The target was the V-type ATP synthase subunit F protein from Nitrososphaerota: MKIFTVGSKSFVTSFQLAGVPGIISESPQKALEDIKKLTDDSDVGLVLVSDDITESINDELTALRAEKSTLVFALPATGSEKTEVDYRVMLKKILGV

The starting binder was a 120-residue nanobody: QVQLQESGGGLVQAGGSLRLSCAASGSGVSIRVAGWYRQAPGKQRELVAAIARSGTTNYANSVKGRFTISRDNAANTVYLQMNSLKPEDTAVYYCNVYIIKEGYSLEHYWGQGTQVTVSS

Folding the sequences together gives this model.
Amino acid sequence: MKIFTVGSKSFVTSFQLAGVPGIISESPQKALEDIKKLTDDSDVGLVLVSDDITESINDELTALRAEKSTLVFALPATGSEKTEVDYRVMLKKILGV
Amino acid sequence: QVQLQESGGGLVQAGGSLRLSCAASGSGVSIRVAGWYRQAPGKQRELVAAIARSGTTNYANSVKGRFTISRDNAANTVYLQMNSLKPEDTAVYYCNVYIIKEGYSLEHYWGQGTQVTVSS
């Protein structure tokens, strides 16, 4: 199974530099469509999404998480009030590199 | 092979607390991402909480502020602390863990489930 990302260009591009494929989604509604497509793909085991997108589609994402066994995991996209988050470092911890 | 041992379920009065545990064992096993799902009779399975190795957490809105997911990386164990339990929390709870194998191949494993029953 594979890991995929869905989010803004900066989010997806940062993970692509670490070797994780992704779909750049320009809007929350496109992101939902892309997430749904990925959760229907038997080769996809984990979908990483930016949390700024998930807040806009929370109800739809909750329903998707109930229907699909594929884990959709939200990560900080912009951070909160803290310093910037390095998504490559976070992904390395998940991948074990 | 990876084996999961779930524990901590049971019968509890509303307002009470339970702590679920999911311990992974096997040669070279290291949990990367883990979660708890629950399924009530006649309902679809739903994500309750998930945690990454970094400590980043996700929660279902229905459990935020009441449930806390945590992990002990040295013990390859994931916990779900459930406080302020309600009858609506009654379900079978399943641990789901993700490990990474050679070549960044992702595998996931499900526990057998543990019953949580909250009496009114």
């Amino acid at each position: 199974m594979k890991i995929f990302t869905v989010g803004s260009k900066s989010f997806v591009t940062s993970f692509q530099l670490a070797g994780v494929p992704g779909i750049i989604s320009e809007s929350p509604q496109k992101a939902l469509e892309d997430i749904k497509k990925l959760t229907d793909d038997s080769d996809v085991g984990l979908v990483l999404v930016s949390d700024d997108i998930t807040e806009s589609i929370n109800d739809e994402l909750t329903a998707l998480r109930a229907e699909k066994s594929t884990l959709v995991f939200a990560l900080p996209a912009t951070g909160s009030e803290k310093t910037e988050v390095d998504y490559r470092v976070m992904l390395k911890k998940i991948l074990g590199v | 092979q990876v084996q999961l041992q779930e524990s901590g379920g049971g019968l509890v009065q509303a307002g009470g607390s339970l702590r679920l545990s999911c311990a992974a064992s096997g040669s070279g096993v290291s949990i990367r991402v883990a979660g708890w799902y629950r399924q009530a009779p006649g309902k679809q399975r739903e994500l309750v909480a998930a945690i990454a190795r970094s400590g980043t957490t996700n929660y279902a809105n229905s459990v935020k502020g009441r449930f806390t997911i945590s992990r002990d990386n040295a013990a390859n164990t994931v916990y779900l602390q459930m406080n302020s339990l309600k009858p609506e929390d009654t379900a079978v709870y399943y641990c789901n863990v993700y490990i990474i194998k050679e070549g960044y191949s992702l595998e996931h494993y499900w526990g057998q489930g543990t019953q949580v029953t909250v009496s009114s």

The site comprised target strand residues, notably M1 to I3, L46 and L71 to L75, together with helical R65 and L91 to L95 and the adjoining loops. Initially, the binder's CDR2 covered target F73, while CDR3 reached target M1 and L95. Both chains are numbered sequentially, without an antibody scheme. All structures and binding outcomes were computed rather than measured. Each variant was made from, and compared with, the best binder so far, termed the template.

The R32->Y/A50->M variant was predicted to bind worse than the template. Binder R32 had grazed target I94 and G96, while A50 lay against target L71 and F73. Methionine may have crowded this spot, but the variant could not be placed reliably.

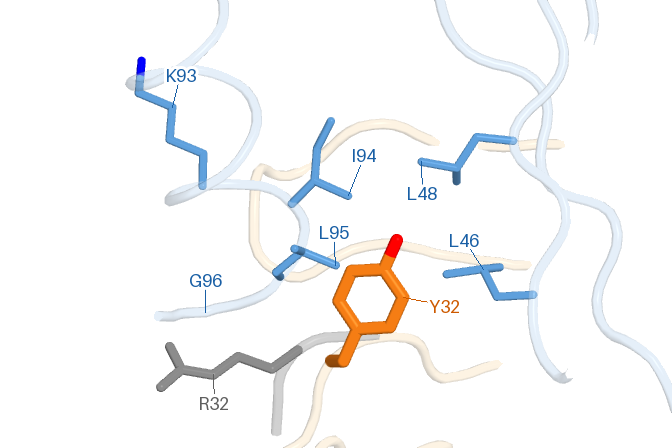
R32->Y near target I94, L95 and G96, with the old side chain gray, the new one orange and target residues blue. The close-ups each come from a single predicted structure, whose polar contacts are dashed; the text counts only contacts that most of the models share.

In N58->I/I100->Y, predicted recognition of the target was poorer. Binder N58 had hydrogen-bonded to target R65 and the A74 backbone, and I100 had rested on target L95. No dependable structure emerged, although an isoleucine side chain cannot form those bonds.

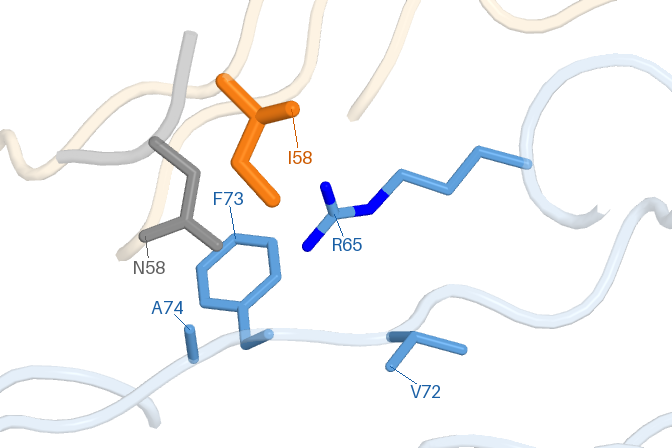
N58->I beside target R65, F73 and A74.

I51->A/N58->W was a computed setback. Binder I51 had only brushed target F73, so replacing the small, hydrogen-bonding amide of N58 with a bulky ring seemed the likelier cause. The new contacts were uncertain.

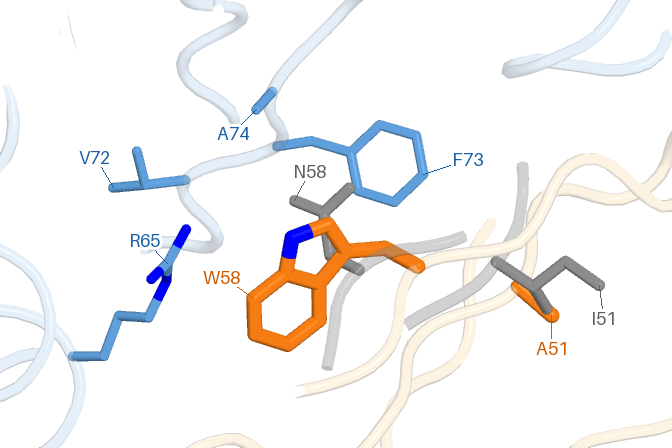
I51->A/N58->W with target R65, F73 and A74.

S54->D/N58->Q reduced the modelled affinity. Binder S54 had made marginal contact with target K93. Glutamine retained an amide at position 58, but its extra carbon may have misaligned the hydrogen bonds; no reliable geometry was available to confirm this.

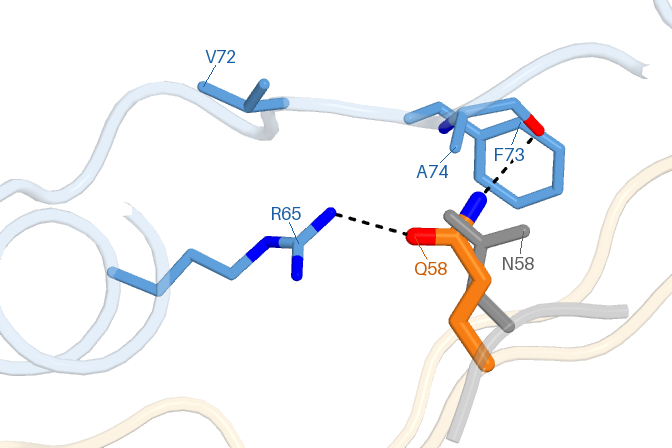
N58->Q beside target R65, F73 and A74.

R32->F/Y104->V produced looser predicted binding. Binder Y104 had lain against target L95 and V97, which the short valine might not reach. With the complex unresolved, the loss of binder R32 was an equally possible cause.

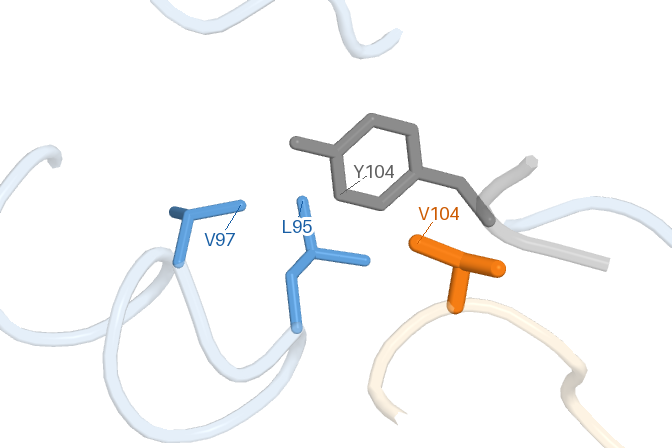
Y104->V, overlaid on the template's pose, with target L95 and V97.

The A52->S/S105->L variant was judged about equivalent in predicted binding. Binder S52 kept alanine's contacts with target F73 and I94 and added a hydrogen bond to the K93 backbone, while binder position 105 remained peripheral. The new bond may merely have repaid the cost of removing water from the hydroxyl.

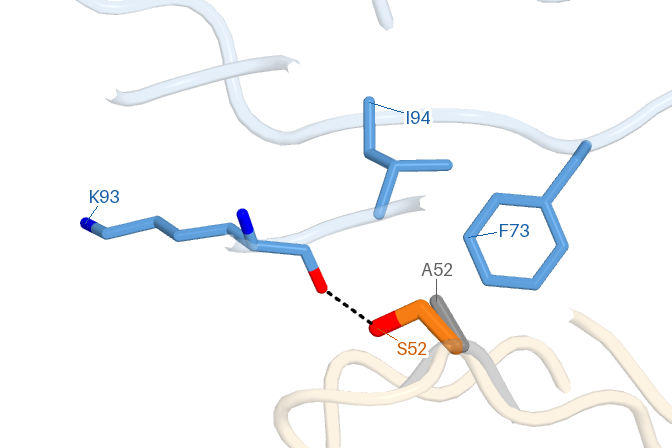
A52->S with target F73, K93 and I94.

In I100->V/S105->N, predicted recognition was essentially intact. Shortening binder I100, which had contacted target L95, thus appeared tolerable, although the new arrangement was uncertain. The starting design remained the template.

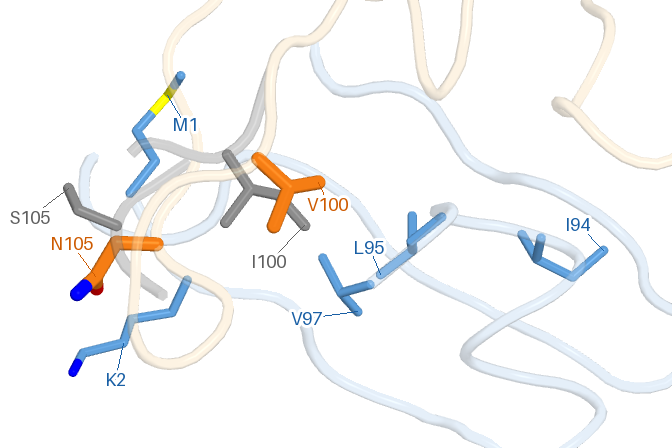
I100->V/S105->N with target M1, K2, L95 and V97.

R53->Y/H108->K was a computed improvement and became the template. Binder R53 had scarcely reached target K93, whereas Y53 lay against target L95 and G96 and formed a backbone-to-backbone hydrogen bond with I94. Binder K108 preserved histidine's contact with target M1. Elsewhere, binder S54 gained a hydrogen bond to the target K93 backbone, and Y98 settled against target G45. Closer seating of CDR2 at the helix end plausibly helped, though neither mutation was tested alone.

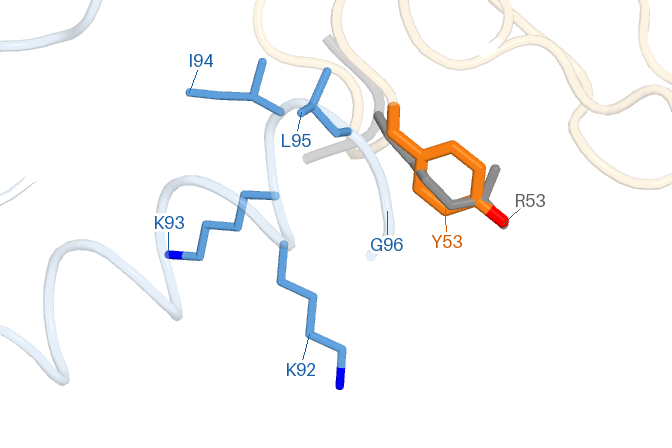
R53->Y beside target K92 to G96.

S105->Y/K108->E greatly reduced the modelled affinity. Both binder positions had bordered target M1, with only K108 in firm contact. The charge reversal or the added ring may have disturbed this edge of the site, but no trustworthy structure distinguished them.

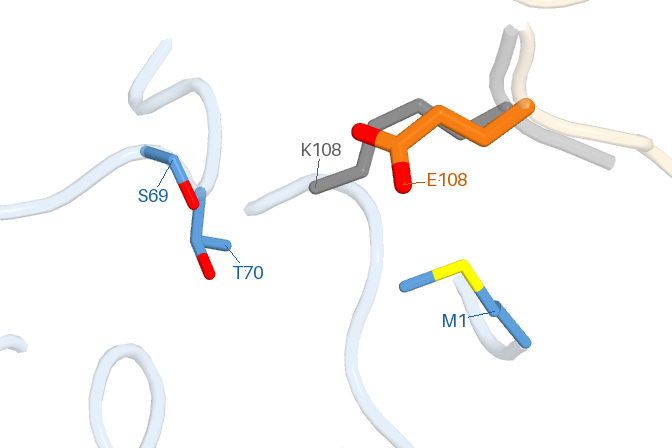
K108->E, overlaid on the template's pose, with target M1, S69 and T70.

V33->P/Y104->F produced looser predicted binding. Binder P33 met target I94 and L95 more firmly than valine had, while F104 kept tyrosine's contacts with target V20, L91 and L95 but lost V97. Binder R32 and I100 also lost their packing against target L95 and V97, respectively. These losses may have outweighed the gain at position 33.

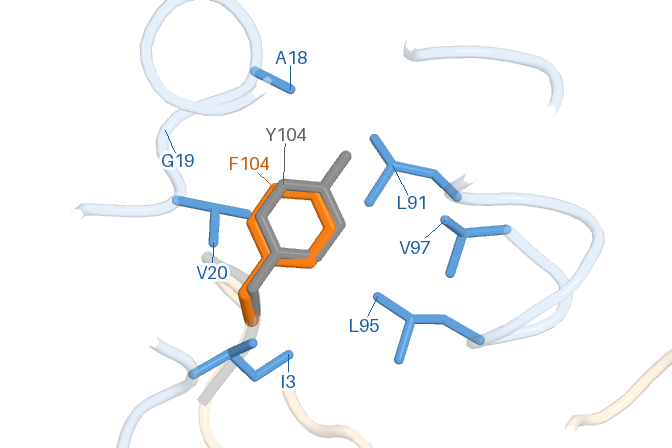
Y104->F among target V20, L91, L95 and V97.

The R32->L/N58->D variant was judged worse in predicted binding. Binder R32 had hydrogen-bonded to the backbone of target L95 and G96, whereas leucine only skimmed target I3 and L46. Binder D58 formed a salt bridge with target R65 but lost the bond to the A74 backbone, presumably because aspartate lacks asparagine's donor group. Binder Y53 also lost its backbone bond, and A50 and A52 some packing. The salt bridge apparently did not compensate.

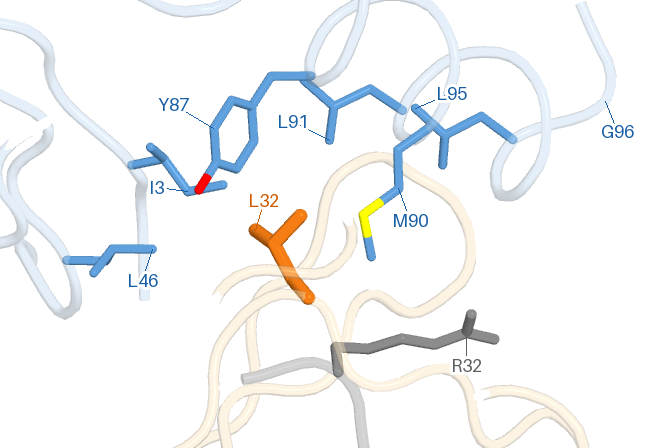
R32->L with target I3, L46, L95 and G96.

In S54->D/Y104->L, predicted recognition was far better, and both mutations were carried forward. Binder D54 kept the backbone-to-backbone bond with target K93, lost serine's additional bond there and gained contact with target I94. L104 only brushed the hydrophobic patch around target V20, L91 and V97 that tyrosine had covered, and binder R32 lost its bond to target L95. These contacts did not explain so large a gain. The result did suggest that N58->Q had been the liability in the earlier pairing with S54->D.

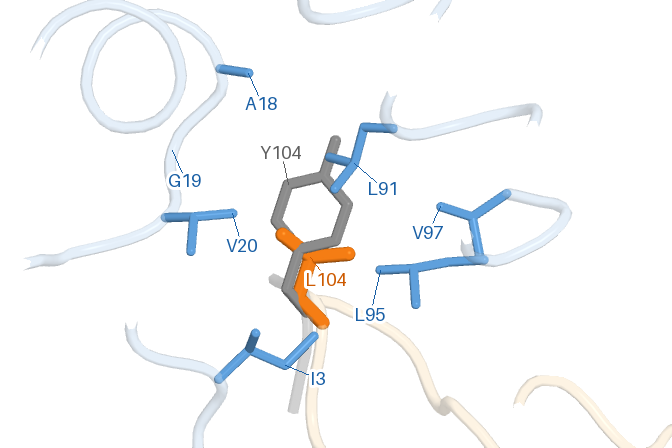
Y104->L among target V20, L91, L95 and V97.

A52->R/L106->I was a large computed setback. Binder A52 had faced target F73 and I94, an unpromising environment for a long, charged side chain. Binder L106 had paired its backbone with target M1 and contacted K2, I3, G45 and L46, a fit that isoleucine's earlier branching might upset. Without a reliable model, both explanations remained tentative.

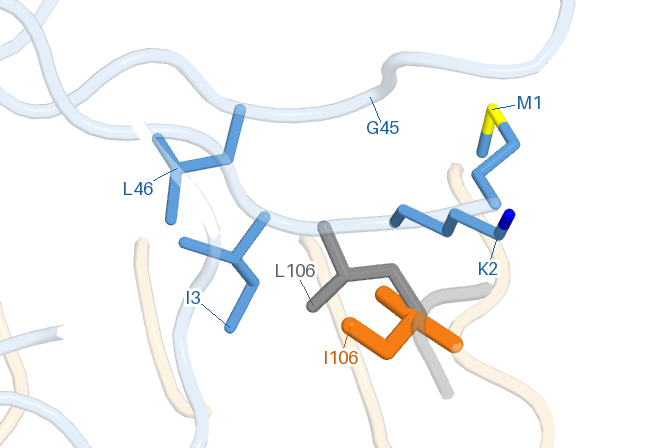
L106->I, overlaid on the template's pose, with target M1, I3 and L46.

A52->W/L104->V sharply reduced the modelled affinity. Tryptophan may have been too large for the space beside target F73 and I94, while valine shortened a binder side chain already in weak contact. The variant's placement was too uncertain to separate these effects.

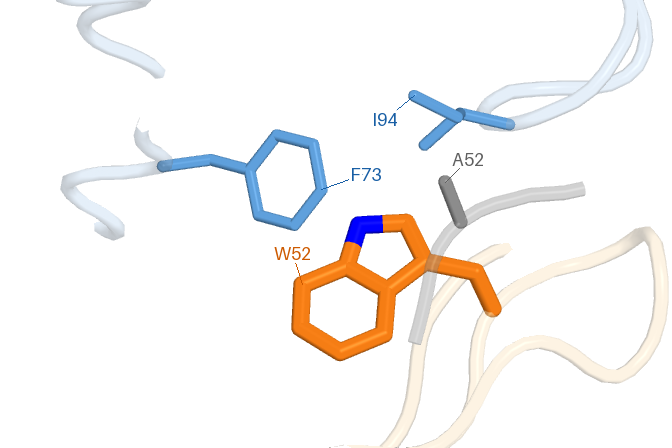
A52->W beside target F73 and I94.

A50->L/K108->Y produced much looser predicted binding. Binder L50 still met target L71 and F73, and Y108 still met target M1, but lysine's hydrogen bond to the target S69 backbone disappeared. Binder L47 also lost target L71, and Y98 lost both its bond and its packing with target G45. The added bulk may have pushed these neighbours away from the target.

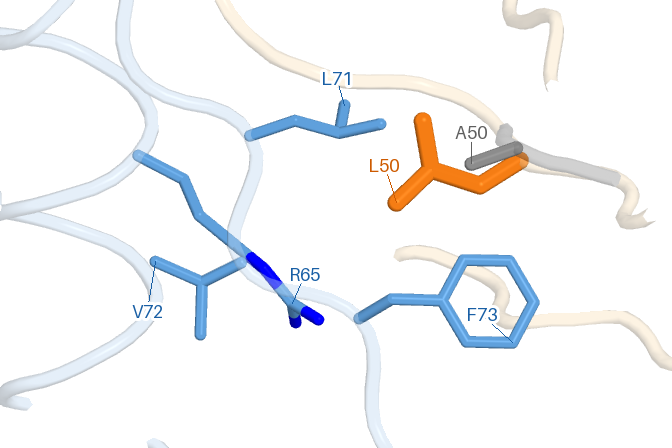
A50->L with target R65, L71 and F73.

The A52->L/Y59->R variant was predicted to bind better and became the template. Binder L52 retained alanine's partners, target F73 and I94, and L104 gained firm contact with target V97. Leucine may have filled this hydrophobic space without the charge of arginine or the bulk of tryptophan. Binder position 59 had no persistent target contact before or after, although an indirect contribution could not be excluded.

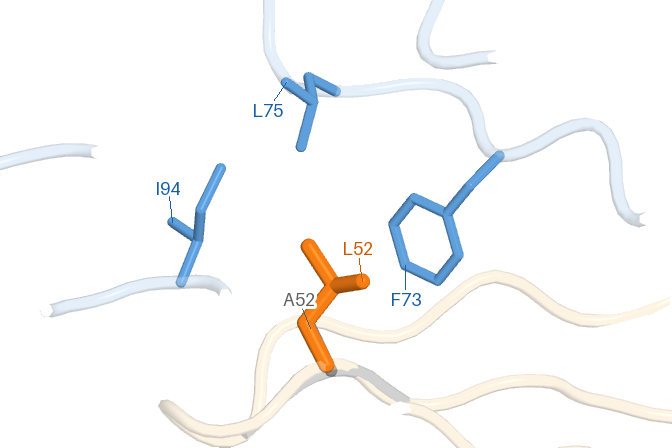
A52->L with target F73, L75 and I94.

In T56->G/S105->D, predicted recognition was about unchanged, and the template was retained. Binder G56 gave up threonine's packing against target F73 and P76, while D105 replaced a glancing contact with a hydrogen bond to the target M1 backbone. The loss and gain may have cancelled, or both may have been minor.

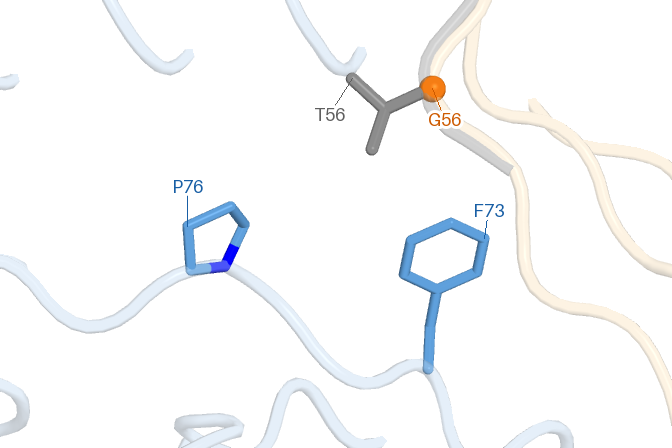
T56->G beside target F73 and P76.

The best design carried A52->L/R53->Y/S54->D/Y59->R/Y104->L/H108->K. Its interface was modelled with confidence, and it was predicted to bind far better than the starting nanobody. Its sequence was: QVQLQESGGGLVQAGGSLRLSCAASGSGVSIRVAGWYRQAPGKQRELVAAILYDGTTNRANSVKGRFTISRDNAANTVYLQMNSLKPEDTAVYYCNVYIIKEGLSLEKYWGQGTQVTVSS

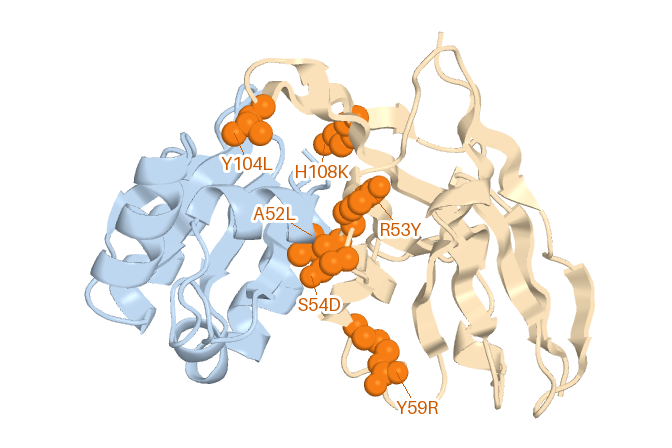
The final complex, with the target pale blue, the binder pale orange and side chains that differ from the start as orange spheres.

Overall, the predictions favored a binder that covered the target's hydrophobic L71, F73, I94 and L95 while hydrogen-bonding to nearby backbone. Because mutations came in pairs, preferences at single positions remained inferences. In the binder's CDR2, the favored arrangement was a small residue at 50, a medium aliphatic one at 52, and tyrosine and aspartate at 53 and 54 against the helix end. Asparagine was preferred at 58, where it bridged target R65 and A74, as was arginine at 32 in CDR1, which bonded to the target G96 backbone. Every variant replacing either fared worse.

In CDR3, the predictions favored Y98 against target G45 and L71, an aliphatic residue at 100 and leucine at 104 near target V97, L106 along the target's first strand, and lysine at 108 within reach of target S69. Binder position 105 tolerated leucine, asparagine and aspartate, and position 56 tolerated glycine. The changes to avoid, on this computed evidence, were larger residues at 50, arginine or tryptophan at 52, valine at 104, and glutamate or tyrosine at 108. An added hydrogen bond or salt bridge did not ensure better predicted binding, particularly when surrounding contacts were lost.